# Changing a nanobody along a strand of an antibiotic biosynthesis monooxygenase

The surface this nanobody covers is mostly a β-strand and the end of the helix leading into it. It belongs to an antibiotic biosynthesis monooxygenase from Roseobacteraceae, and it offers exposed backbone among polar and charged side chains. All structures and binding effects described here are computed, not measured.

Target sequence: MHAVTVTFRARPNDATRFLAAIQRNAALSLLREPGCKRFDVCVAPDDPATVFLYELYVDEDAFELHKTTAHFKAFDAETRDWVTEKTVSRFTLTPQAEDVA

Starting nanobody, numbered sequentially rather than by an antibody scheme: QVQLQESGGGLVQAGGSLRLSCAASRSLDEIDIVNWYRQPPGMQRELVATISRSGDIKYADSVKGRFTISRDRARNTVYLQMNSLKPEDTGVYYCNAIVVENGGSIETTYWGQGTQVTVSS

The two are predicted to dock like this:
Amino acid sequence: MHAVTVTFRARPNDATRFLAAIQRNAALSLLREPGCKRFDVCVAPDDPATVFLYELYVDEDAFELHKTTAHFKAFDAETRDWVTEKTVSRFTLTPQAEDVA
Amino acid sequence: QVQLQESGGGLVQAGGSLRLSCAASRSLDEIDIVNWYRQPPGMQRELVATISRSGDIKYADSVKGRFTISRDRARNTVYLQMNSLKPEDTGVYYCNAIVVENGGSIETTYWGQGTQVTVSS
Repeated sequence: MHAVTVTFRARPNDATRFLAAIQRNAALSLLREPGCKRFDVCVAPDDPATVFLYELYVDEDAFELHKTTAHFKAFDAETRDWVTEKTVSRFTLTPQAEDVA
Repeated sequence: QVQLQESGGGLVQAGGSLRLSCAASRSLDEIDIVNWYRQPPGMQRELVATISRSGDIKYADSVKGRFTISRDRARNTVYLQMNSLKPEDTGVYYCNAIVVENGGSIETTYWGQGTQVTVSS
């Protein structure tokens, strides 16, 4: 599977509405995209303006398709003015240990 | 991290000129792409011009022939020269910087705070 992590830094005054927008996009991604298998939303414990995402896709093409969806485009347009920094990192997920038993 | 500071905005009459600056806190040689965007009143932010590390340049059709993007590596600054300005060019102008690491597996986008451009008729 293809893993993607995203770290956002939002403007402090926009942090609450930014988190709400991310949570909506996460829910829609899981609901509407067969290729999206996981979409975790994490907030830094001492900084509500820093949000970390852990996303799993069936493959890299599924992640590229995610970026073309209406819900992603709506999220991107809504939040663009609230974000000062966005880091996207890509990984290959290795097999899970529970499959060894 | 990259901090970006836009400057050079202001009030100008139609047909006039302004030069915007985007000063980066890191060497431009460490930045893969610098973009200028603008946000017209009540509208979404739109791409205006792009310059890559290698010097490849692109413009939005609406500004071709009137706007010029350039850079000064010694000052870590990217410029947007805006000539023949129209009321339609009114908006907040933002620069952003894209840094790509680890062969493309890590990509970071940084945004500046923006500078207001107002073109009166």

The binder's CDR3 loop lies along this strand. Binder residues S105, E107, T109 and the framework's W111 make backbone-to-backbone hydrogen bonds with target R90, V88, K86 and T84, respectively. Between them, binder I106, T108 and Y110 rest against the target, while framework Q39 and R45 engage D81 on the target's helix.

## Mutant 1: E107D

Problem: What does shortening the binder's acidic side chain with E107D do?

Solution: Predicted binding is reduced. Aspartate keeps the backbone hydrogen bond to target V88 and adds a salt bridge to target R90, so the contacts do not explain the loss. The starting design remains the running best.

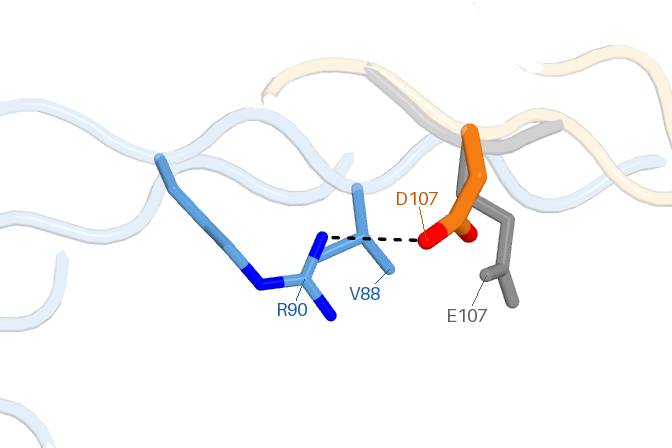
E107D, with the old side chain in gray, the new one in orange, and target V88 and R90 in blue. Each close-up shows one of several predicted models, with close polar atoms joined by dashes; the text counts only contacts that most of the models share.

## Mutant 2: T108S

Problem: How does the binder fare when T108S removes a methyl group from CDR3?

Solution: The change is computed to be favorable. Threonine lies against target E85 and T87 and hydrogen-bonds to T87. Serine keeps the T87 interactions and gives up E85, which offers no obvious reason for a gain. T108S is carried forward.

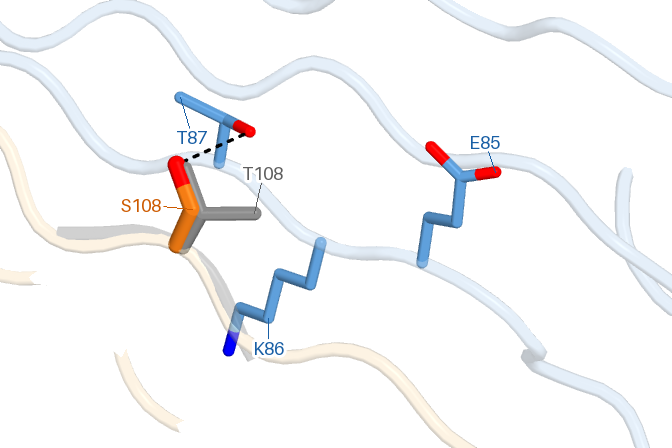
T108S beside target E85, K86 and T87.

## Mutant 3: E107D

Problem: What does E107D do now that its neighbor in the binder is serine?

Solution: It comes out far behind the running best in the prediction. The backbone bond to target V88 persists, this time without the salt bridge to R90. Aspartate generally suits strands less well than glutamate, which may contribute. E107 stays.

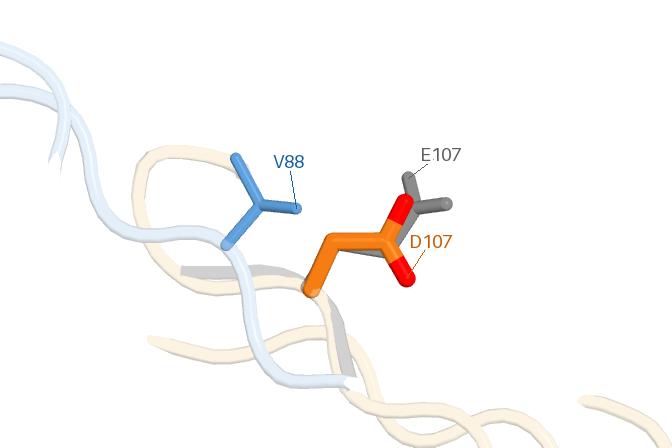
E107D next to target V88.

## Mutant 4: T109E

Problem: What follows when T109E puts a negative charge in the binder's paired strand?

Solution: Predicted binding is improved, and T109E joins the running best. Both residues make the same backbone hydrogen bond with target K86. Glutamate may complement the positive charge of target K86 and nearby R80, although no salt bridge appears.

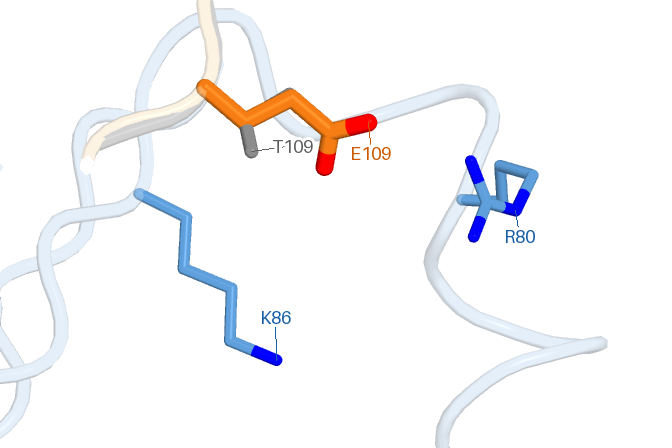
T109E with target R80 and K86.

## Mutant 5: S105Q

Problem: How does S105Q, a longer polar side chain in CDR3, compare?

Solution: It is favored by the calculation. Glutamine retains serine's backbone pairing with target R90 and adds a side-chain hydrogen bond to that residue's backbone. The amide's longer reach plausibly accounts for the gain. The running best now carries S105Q, T108S and T109E.

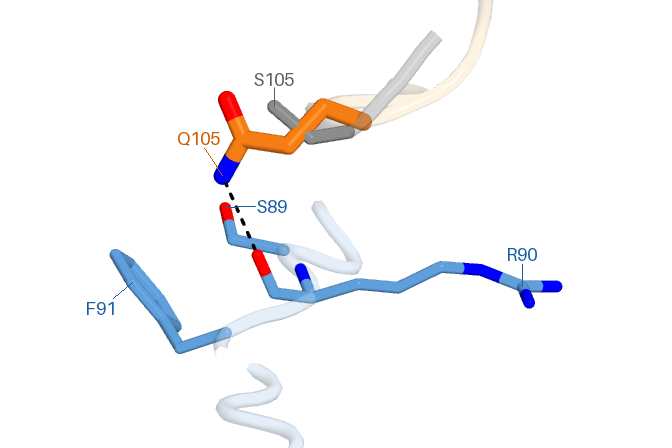
S105Q alongside target S89, R90 and F91.

## Mutant 6: S108G

Problem: What happens when S108G removes this binder side chain altogether?

Solution: The change is predicted to be strongly deleterious. Serine touches and hydrogen-bonds to target T87, whereas the glycine mutant cannot be placed reliably on the target. Losing the hydroxyl and loosening the backbone are both possible causes. S108 is retained.

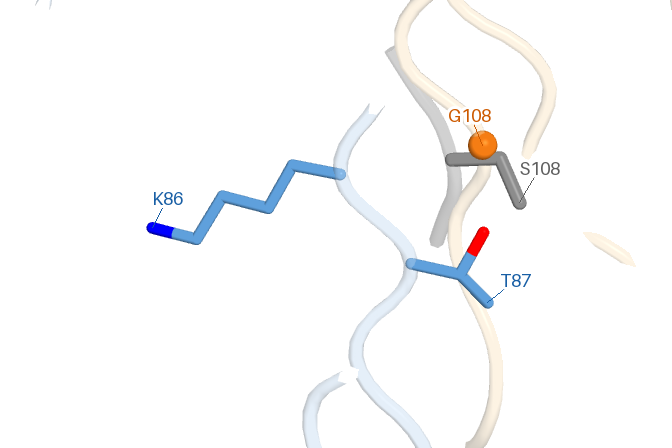
S108G laid onto the earlier design's pose, with target K86 and T87.

## Mutant 7: E107N

Problem: What is the effect of trading the binder's acid for an uncharged amide with E107N?

Solution: Predicted binding is essentially unchanged, and E107 stays. The backbone bond to target V88 is preserved, and the charge seems dispensable. Asparagine is about as short as aspartate and also a modest strand former, so those traits alone cannot explain E107D.

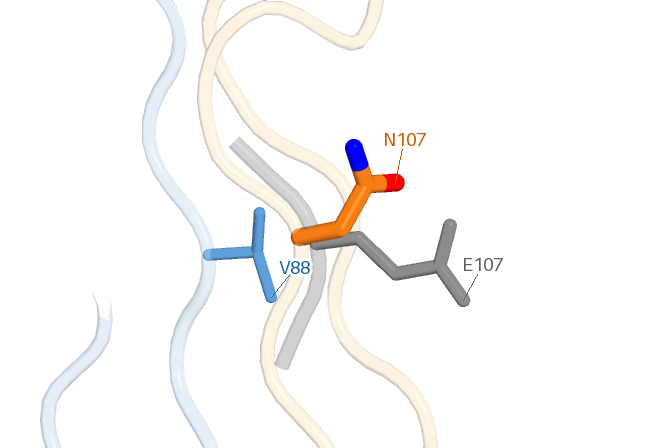
E107N opposite target V88.

## Mutant 8: S108T

Problem: What does restoring the binder's original threonine with S108T do?

Solution: The reversal is predicted to be neutral, so serine stays. Threonine regains contact with target E85 while keeping the hydrogen bond and packing at T87. Serine's earlier advantage may depend on its surroundings, since binder positions 105 and 109 have changed in between.

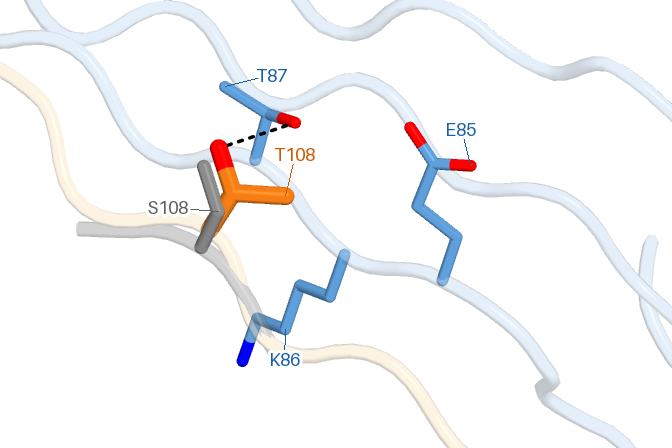
S108T near target E85, K86 and T87.

## Mutant 9: G104E

Problem: How does the binder respond when G104E gives a CDR3 glycine an acidic side chain?

Solution: The mutant comes out about level in the prediction. Glycine only grazes target R90, and glutamate does no more, so the opposite charges form no salt bridge. The running best keeps G104.

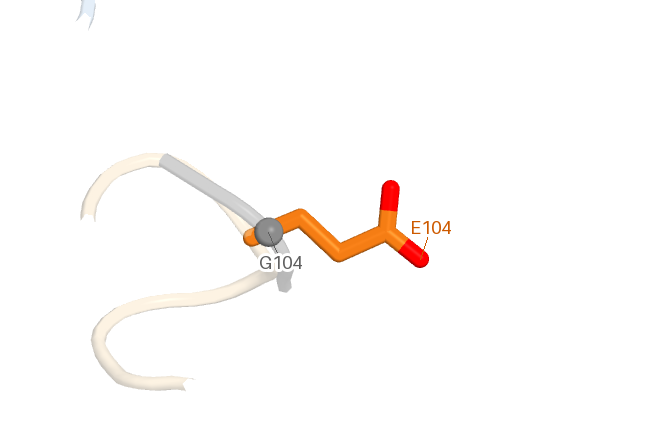
G104E, with no target residue close enough to be drawn.

## Mutant 10: E107K

Problem: What comes of reversing a binder charge with E107K?

Solution: It is strongly disfavored by the calculation. Lysine keeps the backbone pairing with target V88 and adds hydrogen bonds to the V88 backbone and to S89. Elsewhere, binder E101 gains a salt bridge with target R90, and the backbone of binder G112 bonds to target R11.

However, binder Q105 loses its hydrogen bonds to the backbone of target R90 and bonds to the side chain instead. Fraying at this end of the pairing may outweigh the gains, as may extra positive charge near a target arginine. E107 stays.

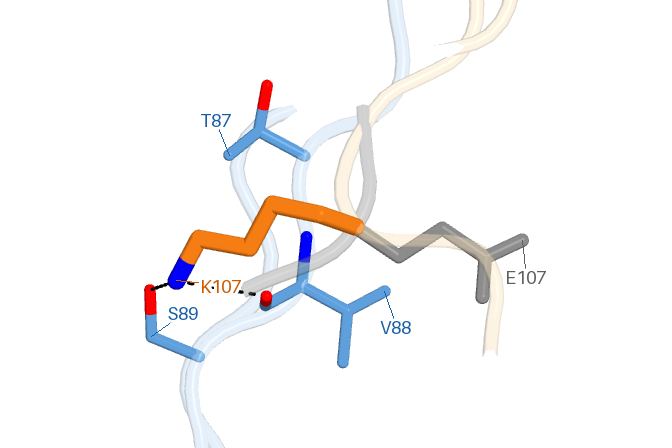
E107K with target T87, V88 and S89.

## Mutant 11: Q105T

Problem: How does a short, branched polar residue perform when the binder takes Q105T?

Solution: The change is computed to be unfavorable. Backbone pairing with target R90 survives, but glutamine's side-chain bond to the R90 backbone is gone, probably because threonine cannot reach. Q105 is kept.

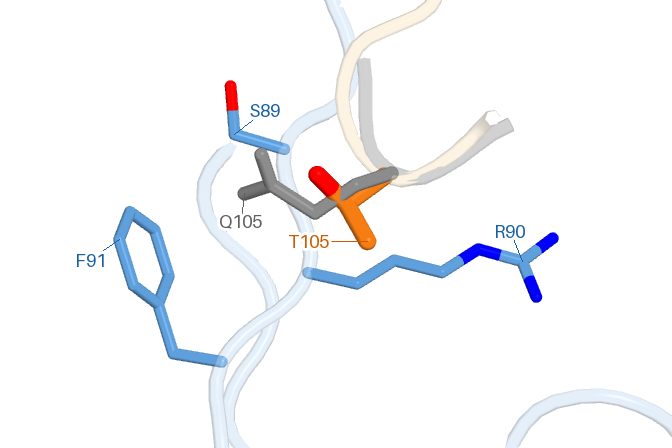
Q105T beside target S89, R90 and F91.

## Mutant 12: Q105Y

Problem: What does an aromatic ring with a hydroxyl, Q105Y, do at the same position?

Solution: This mutant comes out behind in the prediction and is set aside. Tyrosine keeps the backbone pairing and leans against target R90, and the backbone of binder G104 gains a hydrogen bond to R90. These additions apparently do not make up for glutamine's side-chain bond.

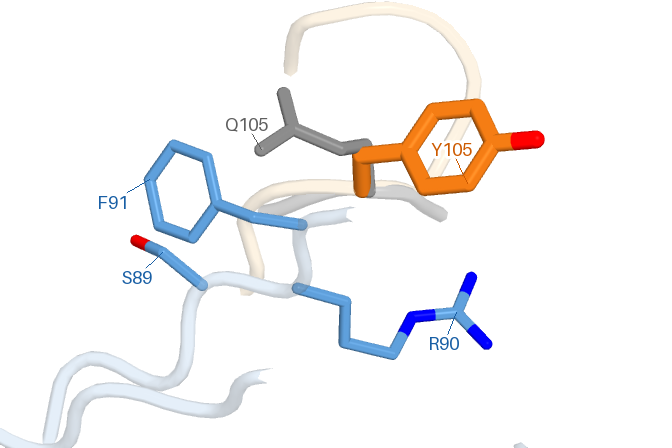
Q105Y near target S89, R90 and F91.

## Mutant 13: S108D

Problem: What if S108D swaps the binder's hydroxyl for a carboxylate?

Solution: Predicted binding is reduced, and S108 remains. Like serine, aspartate touches and hydrogen-bonds to target T87, so the contacts do not separate them. One possibility is repulsion from nearby target E85.

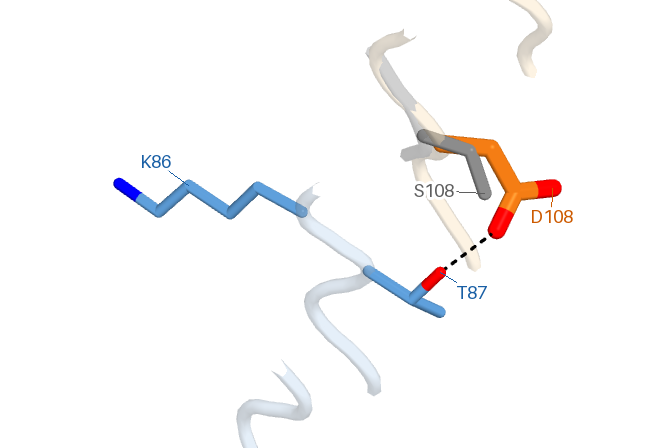
S108D with target K86 and T87.

## Mutant 14: Y110G

Problem: What happens when Y110G removes the ring at the end of CDR3?

Solution: The change is computed to be highly unfavorable. Tyrosine rests against target E85, and with glycine the prediction yields no trustworthy bound arrangement. The ring may supply needed packing, or glycine may make the strand too flexible. Y110 stays.

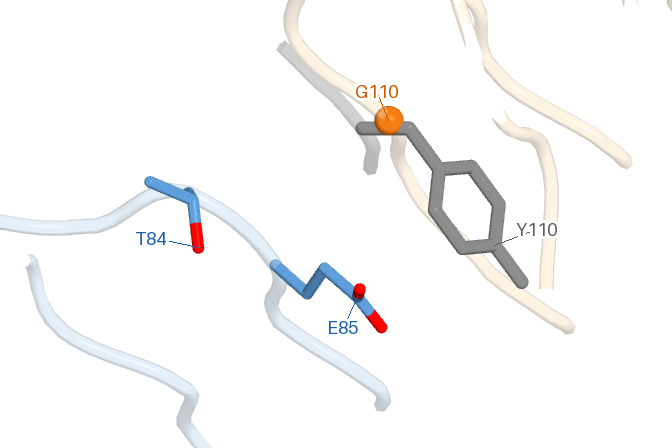
Y110G laid onto the earlier design's pose, with target T84 and E85.

## Mutant 15: Q105F

Problem: How does the binder fare with the nonpolar ring of Q105F?

Solution: It is predicted to be deleterious. Phenylalanine preserves the backbone pairing with target R90, but its side chain cannot replace glutamine's hydrogen bond. Serine, threonine and tyrosine lack that bond too, suggesting a shared cause. Q105 is retained.

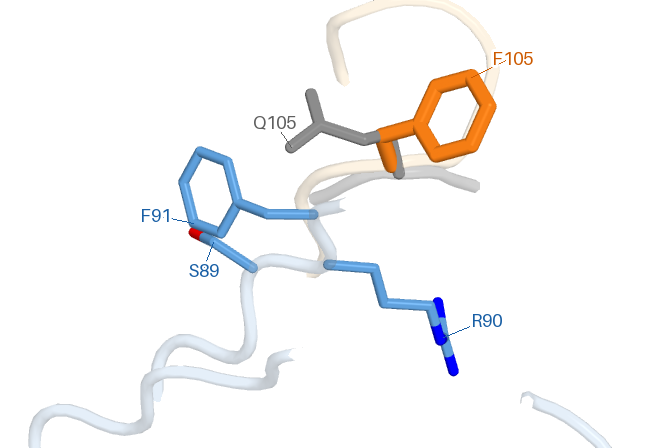
Q105F alongside target S89, R90 and F91.

## Mutant 16: E107F

Problem: What does E107F do by replacing the binder's acid with a bulky hydrophobic group?

Solution: Predicted binding is about the same, and the running best stands. Phenylalanine, like glutamate, meets target V88 through a backbone hydrogen bond, and the ring finds no additional contact.

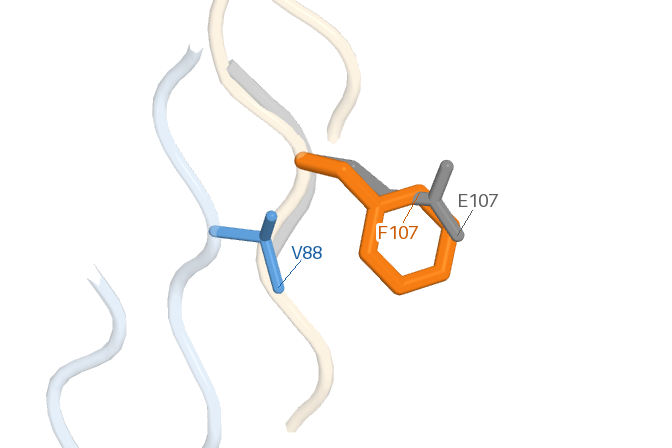
E107F next to target V88.

## The final design: S105Q, T108S and T109E

The overall best is mutant 5, which comes out far ahead of the starting nanobody in the prediction and has a confidently modelled interface.

Final sequence: QVQLQESGGGLVQAGGSLRLSCAASRSLDEIDIVNWYRQPPGMQRELVATISRSGDIKYADSVKGRFTISRDRARNTVYLQMNSLKPEDTGVYYCNAIVVENGGQIESEYWGQGTQVTVSS

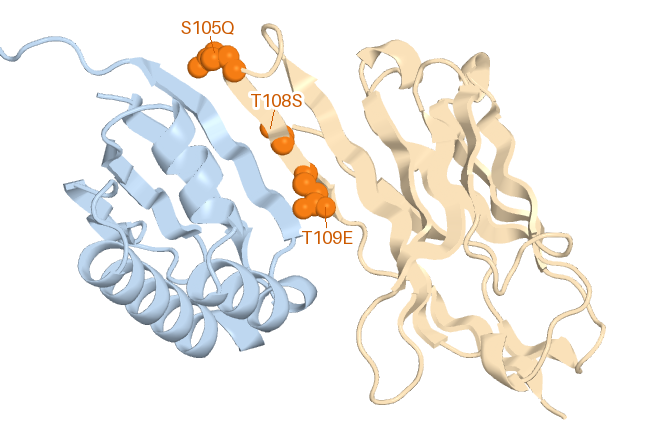
The final complex, with the target in pale blue, the binder in pale orange and the side chains that differ from the start as orange spheres.

## What this target wants from a binder

The predictions favor an unbroken strand pairing, with binder positions 105, 107, 109 and 111 bonded to the backbone of target R90, V88, K86 and T84. Binder Q39 and R45 also hold target D81, although R45 sits near the like charge of target R11. Neither framework position is tested here.

Among the binder side chains tried, the calculation prefers glutamine at 105, which reaches the target backbone, and glutamate at 109, near basic target residues. Position 108 does best with a small, uncharged hydroxyl residue facing target T87, either serine or threonine in the final setting. Tyrosine at 110 is worth keeping against target E85, while 107 accepts glutamate, asparagine or phenylalanine.

The predictions argue against glycine at 108 or 110, aspartate at 107 or 108, lysine at 107, and threonine, tyrosine or phenylalanine at 105. They also caution against judging a change by its new contacts alone, since a mutant can gain salt bridges or hydrogen bonds and still lose predicted binding.